Designing a nanobody against an acidic patch of PhoU

A protein surface crowded with aspartates is awkward to bind. Its carboxylates are comfortable in water, and any partner that covers them has to make up for the water it displaces. That is the problem at this site on the phosphate-specific transport system accessory protein PhoU, from a Gammaproteobacteria bacterium.

Target sequence: MNTVTEQQHTLRRYDKELIKLKNQVEKMGEHVSSQIDLVVDQLDDSPQTMDFEEVFENDISINGMEVKASKTVIRLLAKQAPVGKDLRFIIAVSRIVSELERIGDEVVTIAHSFEEHARPSPCIDNAIEVSVTGLMSSAKNLLDRALLAAHNEDIETAANMMEKHLHKEGTYYQDAEKLVGCIKEHHESLDESFTAALQVNSLKRICDHICNICEHSVFLVSGEDIRHQDDEQD

The binder is a 117-residue nanobody, which starts as: QVQLQESGGGLVQPGGSLRLSCAASGFLSSSRSLRWYRQAPGEEREFVAFINNRTGKINYADSVKGRFTISRDNGKNTLYLQMNSLKPEDTAVYFCVARNDFMRDSWGQGTQVTVSS

This is the structural model for those sequences.
Amino acid sequence: MNTVTEQQHTLRRYDKELIKLKNQVEKMGEHVSSQIDLVVDQLDDSPQTMDFEEVFENDISINGMEVKASKTVIRLLAKQAPVGKDLRFIIAVSRIVSELERIGDEVVTIAHSFEEHARPSPCIDNAIEVSVTGLMSSAKNLLDRALLAAHNEDIETAANMMEKHLHKEGTYYQDAEKLVGCIKEHHESLDESFTAALQVNSLKRICDHICNICEHSVFLVSGEDIRHQDDEQD
Amino acid sequence: QVQLQESGGGLVQPGGSLRLSCAASGFLSSSRSLRWYRQAPGEEREFVAFINNRTGKINYADSVKGRFTISRDNGKNTLYLQMNSLKPEDTAVYFCVARNDFMRDSWGQGTQVTVSS
């Protein structure tokens, strides 16, 4: 009698922990997306008088969310012996949480570069509307779409995003290279050029992390880790 | 891209007022930010006013602070610039600008404002 009731409580606890983990990764994604918006707003609203204090405070929250999600993952793995799709979900979420924290770190690095160095002049070209601020806004859009694809288990959208936008030959990387070219032609100093190179490098790393989120969402649905398929085909 | 059309410009005496309107082909609320710029003959375009659609933050150029007010009416899908205490140096073509989430600008055709005795 009590054994059946205790098994039902264990299954309810398991389901609650899975739902909790799902909510934790979604909340963390919203915070990372908002962190990008906070930087873009400062750059767009008041480019001469920037204040990134809220960005840095939000990063503390993101780091705390990673710790909380990691603890939930450990409890699920240690206490519930998940298998099949539940195991893939827990592993995929654990990987996505790490990618989100790394995106947060790169956003903070970009914010610091604007406080510590002369702000490079954005390149203005109506045919090529590329700037650090513009690439950050594009990164937010791509992050939101990647997280939505992961939520919906939409591997077709995730794969399309990797091929079209996030791969090294994709539109995001092409835009980043255009920005480097424009800065080389129009920089005022070596400090400005160095700052821009650091910013573009961080933007490329954000792209890599978004691409990894797409790869982890494919792993969740298909059970394949496509990050290494090119190496194995050789 | 949203298409923008300004209206409400005209001739006004110093100290007078005008309200500019900007109508859009798409929802102005879907833009990241909305702006007014102006250009006097022989001069470069000058920032006038800004509203961030995400945060509601508003900024003005120092030359117009306290005299101009930017606002948006989502029900009418219209951006406004209320211009009070107009001076001859406010004479310019005024442009409405919508900036999207990719930091790309859509510009209106402009409306002439002339402040003279």

Every structure and binding outcome here comes from computation, with nothing measured at the bench. Residues are numbered sequentially along each chain, without an antibody numbering scheme.

The site includes a helical stretch of PhoU carrying D37, V40, D41, D44 and D45, a second running from T133 to N141, and nearby loops. Each variant is built on the best design so far, called the working design, and compared with it. The starting nanobody takes that role first, although it cannot be placed on the target with confidence.

1. Q: What is the expected binding outcome of T55E/D105S? A: Likely impaired relative to the starting design. The edits add a negative charge to CDR2 and remove one from CDR3. A new glutamate could be unwelcome near so many aspartates, but neither design has a dependable pose, so there are no contacts to explain the result.

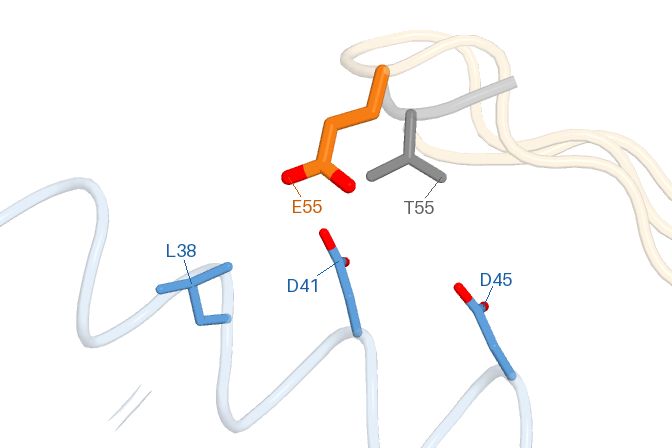
The binder's T55E edit is shown near target L38, D41 and D45, with the old side chain in gray, the new one in orange and target residues in blue. The close-ups each come from a single predicted structure, whose polar contacts are dashed; the text goes by what most predictions agree on, which may be fewer bonds.

2. Q: Were the binder to carry R99K, how would it fare? A: Likely worse than the working design. This CDR3 edit keeps the positive charge while trading a broad guanidinium group for a compact amine. Placement is uncertain before and after, leaving the cause unclear, and the starting sequence stays.

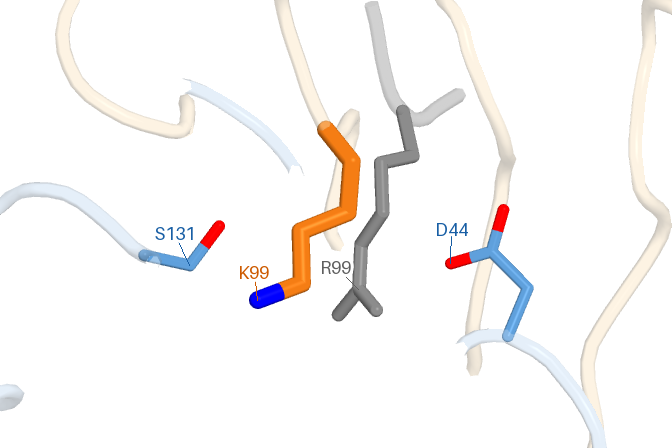
R99K on the binder, with target D44 and S131.

3. Q: Suppose F50N were introduced. What would happen to binding? A: It would likely improve. The nanobody now settles into a credible pose, with its CDR2 residue N50 just grazing target D45. So light a contact suggests that the benefit may lie in removing a bulky, oily ring from beside charged groups. F50N is carried forward.

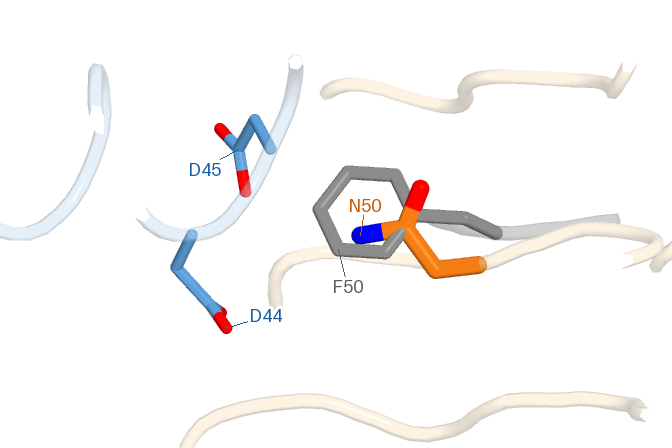
F50N on the binder, with target D44 and D45.

4. Q: Is binding worse or better with R32N? A: Much worse, by prediction. In CDR1, R32 forms salt bridges with target D37 and D41 and rests against V40. Asparagine has neither the charge nor the reach to do the same, which plausibly explains why the variant has no reliable pose.

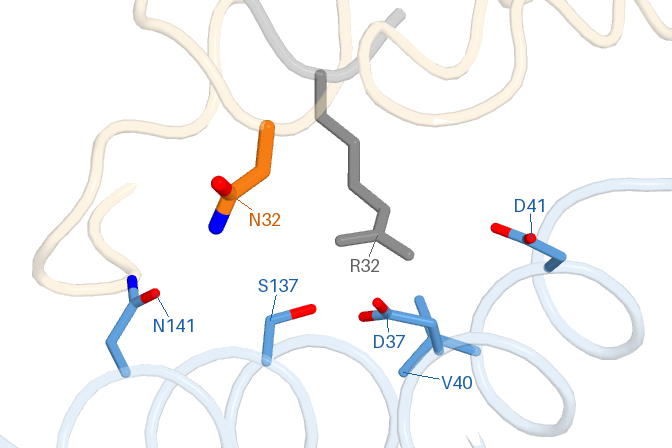
R32N on the binder, with target D37, V40, D41, S137 and N141.

5. Q: What outcome is expected from N52S/D101S? A: Binding is likely impaired. The binder's N52 hydrogen-bonds to target D41 and D45, while its D101 has a backbone hydrogen bond with target S137. With two serines, the pose becomes uncertain. Serine at 52 may be too short to span both aspartates, though either edit could be responsible.

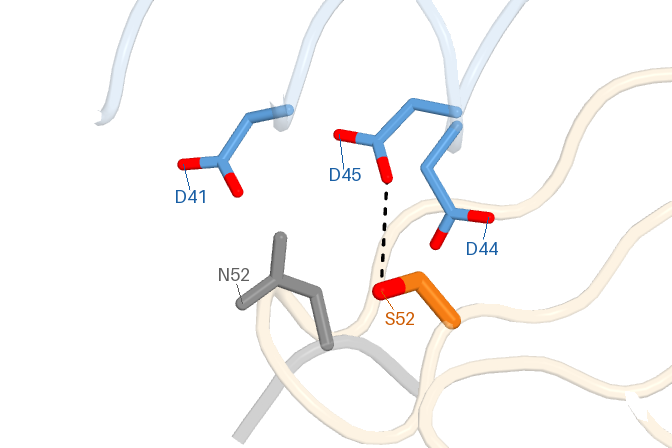
N52S on the binder, with target D41, D44 and D45.

6. Q: How would a binder carrying S33G/D101T/D105N fare? A: Likely far worse than the working design. Beforehand, S33 only brushes target D44, D101 has its backbone bond with target S137, and D105 has no consistent partner. Those modest contacts do little to explain why the variant loses its placement. Altered loop shape is one possibility.

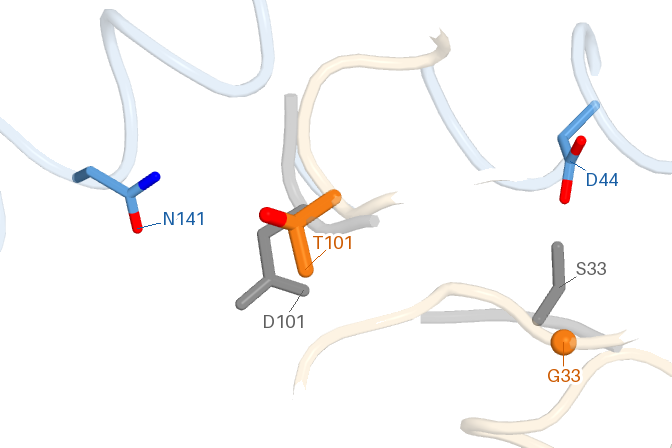
D101T and S33G on the binder, with target D44 and N141.

7. Q: Suppose the binder gained R54Q/F102L. What would happen? A: Binding would probably weaken sharply. R54 in CDR2 makes salt bridges with target D37 and D41, and F102 in CDR3 lies against target S138. No trustworthy pose remains after the edits. Losing a positive charge beside two carboxylates is a reasonable explanation, but this pair does not isolate it.

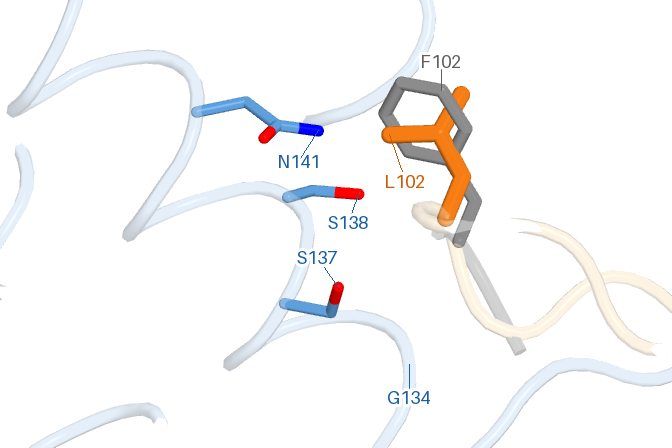
F102L on the binder, with target G134, S137, S138 and N141.

8. Q: Does S33A/F102Y make binding worse or better? A: It is predicted to be far worse. One edit removes a hydroxyl near target D44, and the other adds one to the ring that meets target S138. The variant cannot be placed reliably, and the earlier contacts do not reveal which small change matters.

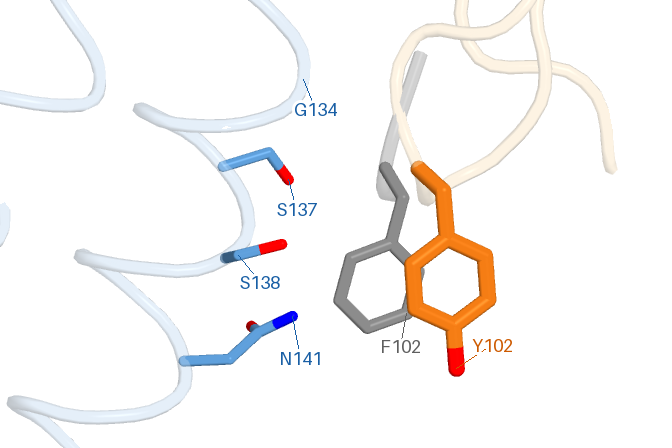
F102Y on the binder, with target G134, S137, S138 and N141.

9. Q: What is the expected effect of D101G alone? A: Binding is likely to be severely impaired. The binder's D101 has a backbone hydrogen bond with target S137, the kind of contact that might survive a side-chain swap, yet the pose becomes doubtful. Glycine may loosen CDR3. Since the variants with serine and threonine here also fall behind, aspartate itself may help shape the loop.

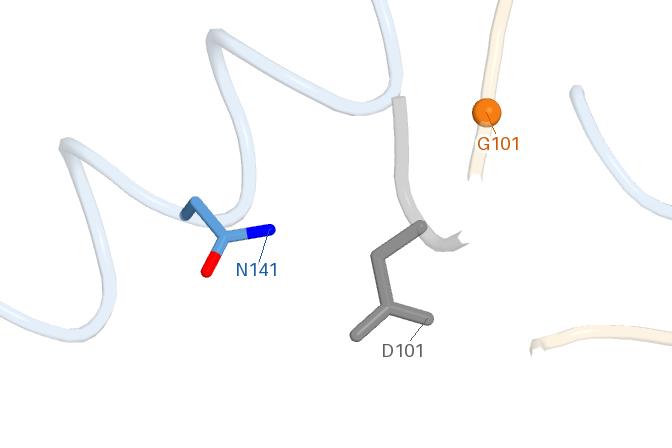
The binder's D101G edit near target N141, with the variant overlaid on the earlier design's pose.

10. Q: Were the binder to carry N50F/R104N, how would it do? A: Likely worse than the working design. Phenylalanine returns in place of the asparagine near target D45, and CDR3 gives up the arginine that pairs with target D175. The pose is again unresolved. This fits the earlier preference for N50, although the missing salt bridge could also contribute.

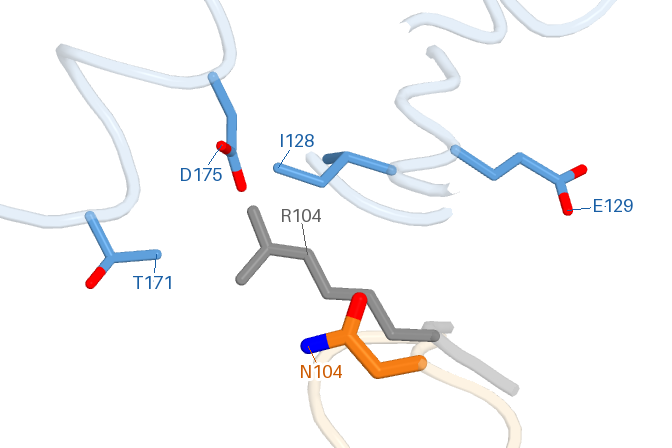
R104N on the binder, with target I128, E129, T171 and D175.

11. Q: Suppose N59F were introduced. How would binding respond? A: Probably with little change at all. N59 in CDR2 sits against target D45, and phenylalanine extends that contact to S46. The binder's N50 also gains a hydrogen bond to target D45. The cost of covering a carboxylate with a nonpolar ring may offset these gains, and the working design keeps N59.

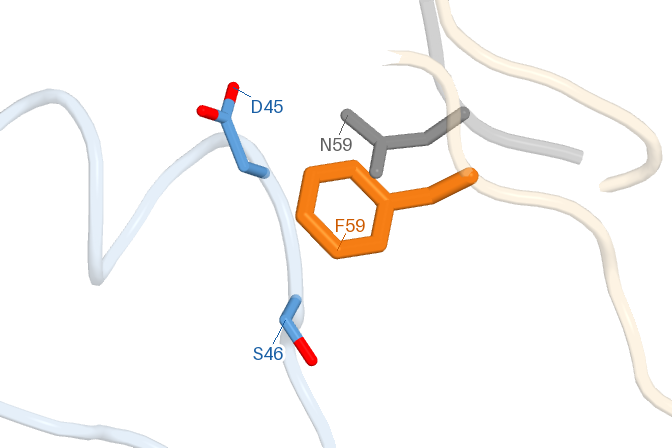
N59F on the binder, with target D45 and S46.

12. Q: Is binding worse or better with N50F/F102Y/M103V? A: The prediction is much worse. M103 in CDR3 nestles against target V40, D44, T133 and G134, touching both helical stretches. Short, branched valine may not reach across. However, both accompanying edits also appear in other losing variants, so the loss of a clear pose cannot be pinned on valine.

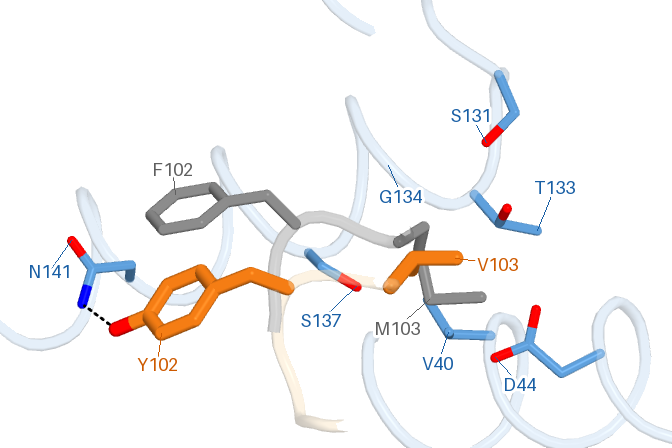
M103V and F102Y on the binder, with target residues including V40, D44, T133 and G134.

13. Q: What binding outcome is expected for R99K/F102L? A: Likely a large improvement, and both edits join the working design. The pose shifts. Where R99 has a salt bridge with target D44, K99 simply leans on it, and L102 trades the ring's contact with target S138 for light touches on S131, G134 and L135. The binder's R32 leaves target D37 and D41 to pair with D44 and to hydrogen-bond and pack with T133, while the binder's R35 loses its bridge to target D44. Both edits have appeared in losing variants, R99K by itself, so their value seems to depend on context. Perhaps the slimmer side chains let CDR3 seat differently when N50 and R54 are present.

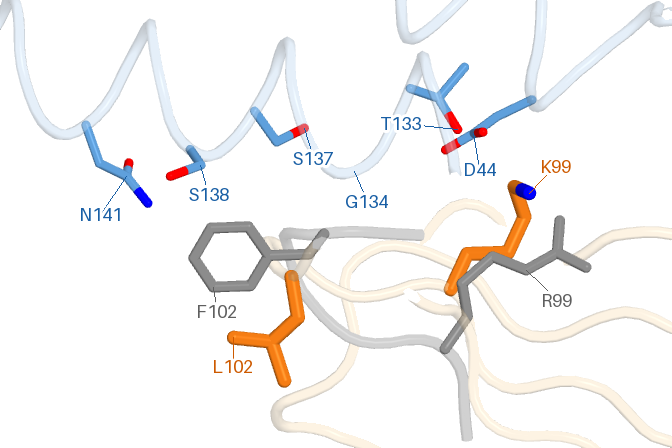
F102L and R99K on the binder, with target residues including D44, T133, G134 and S138.

14. Q: How would the binder fare with N52S/N59T? A: Likely far worse than the new working design. Its N52 still hydrogen-bonds to target D41 and D45, and its N59 rests on that same D45. The edited binder has no convincing placement. A second setback involving N52S casts suspicion on that edit, though again it has company.

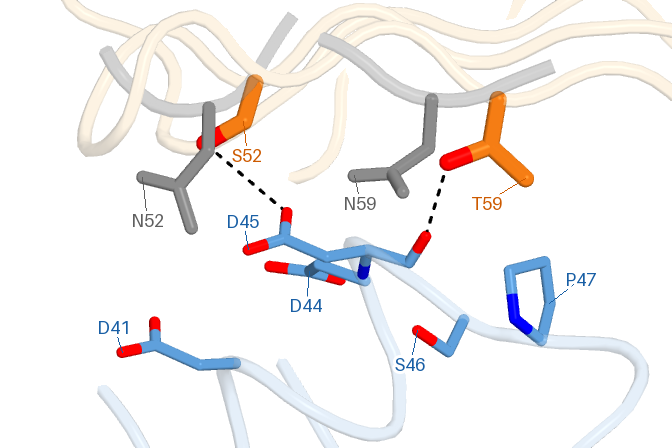
N52S and N59T on the binder, with target D41, D44, D45, S46 and P47.

15. Q: Suppose K57R/N100D/D105N were introduced. What would happen to binding? A: It would likely improve, and all three edits are kept. R57 forms a salt bridge with target D45, which K57 merely lies against. N100's faint contacts with target G134 and S137 disappear in D100, and position 105 exchanges a hydrogen bond to target S131 for one to the backbone of N126. As the pose shifts, the binder's R32 returns from target D44 and T133 to D37 and D41, and its R35 regains the bridge to target D44. Fuller charge pairing may explain the gain, but no single edit can claim it.

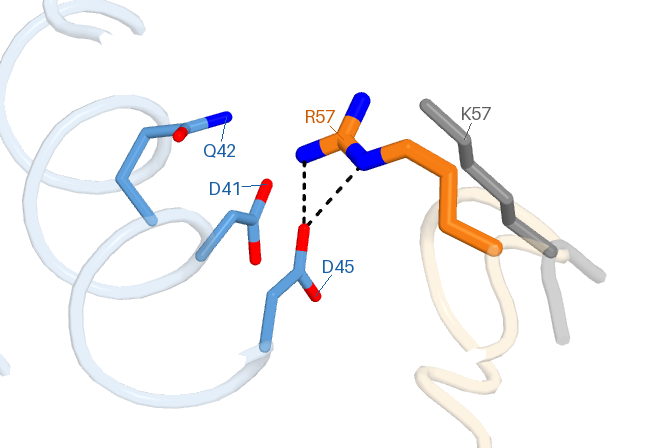
K57R on the binder, with target D41, Q42 and D45.

16. Q: Is binding worse or better with N52L? A: It is expected to be far worse. Leucine is close to asparagine in size, but its side chain cannot make N52's hydrogen bonds to target D41 and D45, and the pose is no longer dependable. Together with the serine variants, this suggests that the position needs both polarity and reach.

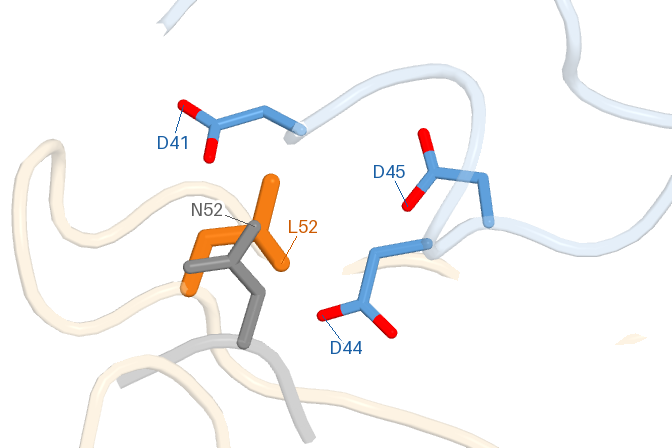
N52L on the binder, with target D41, D44 and D45.

The best design overall carries F50N/K57R/R99K/N100D/F102L/D105N. It is predicted to bind far better than the start, with moderate confidence in the modelled interface.

Final sequence: QVQLQESGGGLVQPGGSLRLSCAASGFLSSSRSLRWYRQAPGEEREFVANINNRTGRINYADSVKGRFTISRDNGKNTLYLQMNSLKPEDTAVYFCVAKDDLMRNSWGQGTQVTVSS

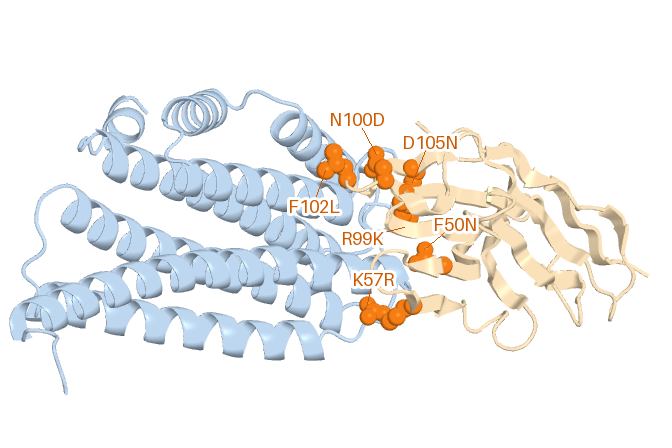
The whole final complex, with the target in pale blue, the binder in pale orange and side chains that differ from the start as orange spheres.

Against this target, the predictions favor long, positively charged side chains facing the aspartates. The binder's R32 and R54 pair with target D37 and D41, R35 with target D44 and D125, K99 with target D44, and R57 with target D45. Among them, compact hydrogen-bond donors fit well: N52 meets target D41 and D45, while S33 and N50 meet target D44. The binder's Y37 and N105 add hydrogen bonds to the target loop at D125 and N126.

Nonpolar contact appears in selected places, with the binder's flexible M103 between target V40 and T133, L102 against target S137, and framework F47 against target P47. K99 and L102 are favored as a pair, and R57, D100 and N105 as a group, so their benefits may not transfer singly.

The predictions argue against trading the binder's R32 for a short neutral residue, placing phenylalanine at 50 or leucine at 52, and putting glycine at 101. Extra aromatic bulk at 59 brings no clear gain. Overall, they favor a binder that offers the carboxylates it covers a positive charge or a hydrogen bond in return.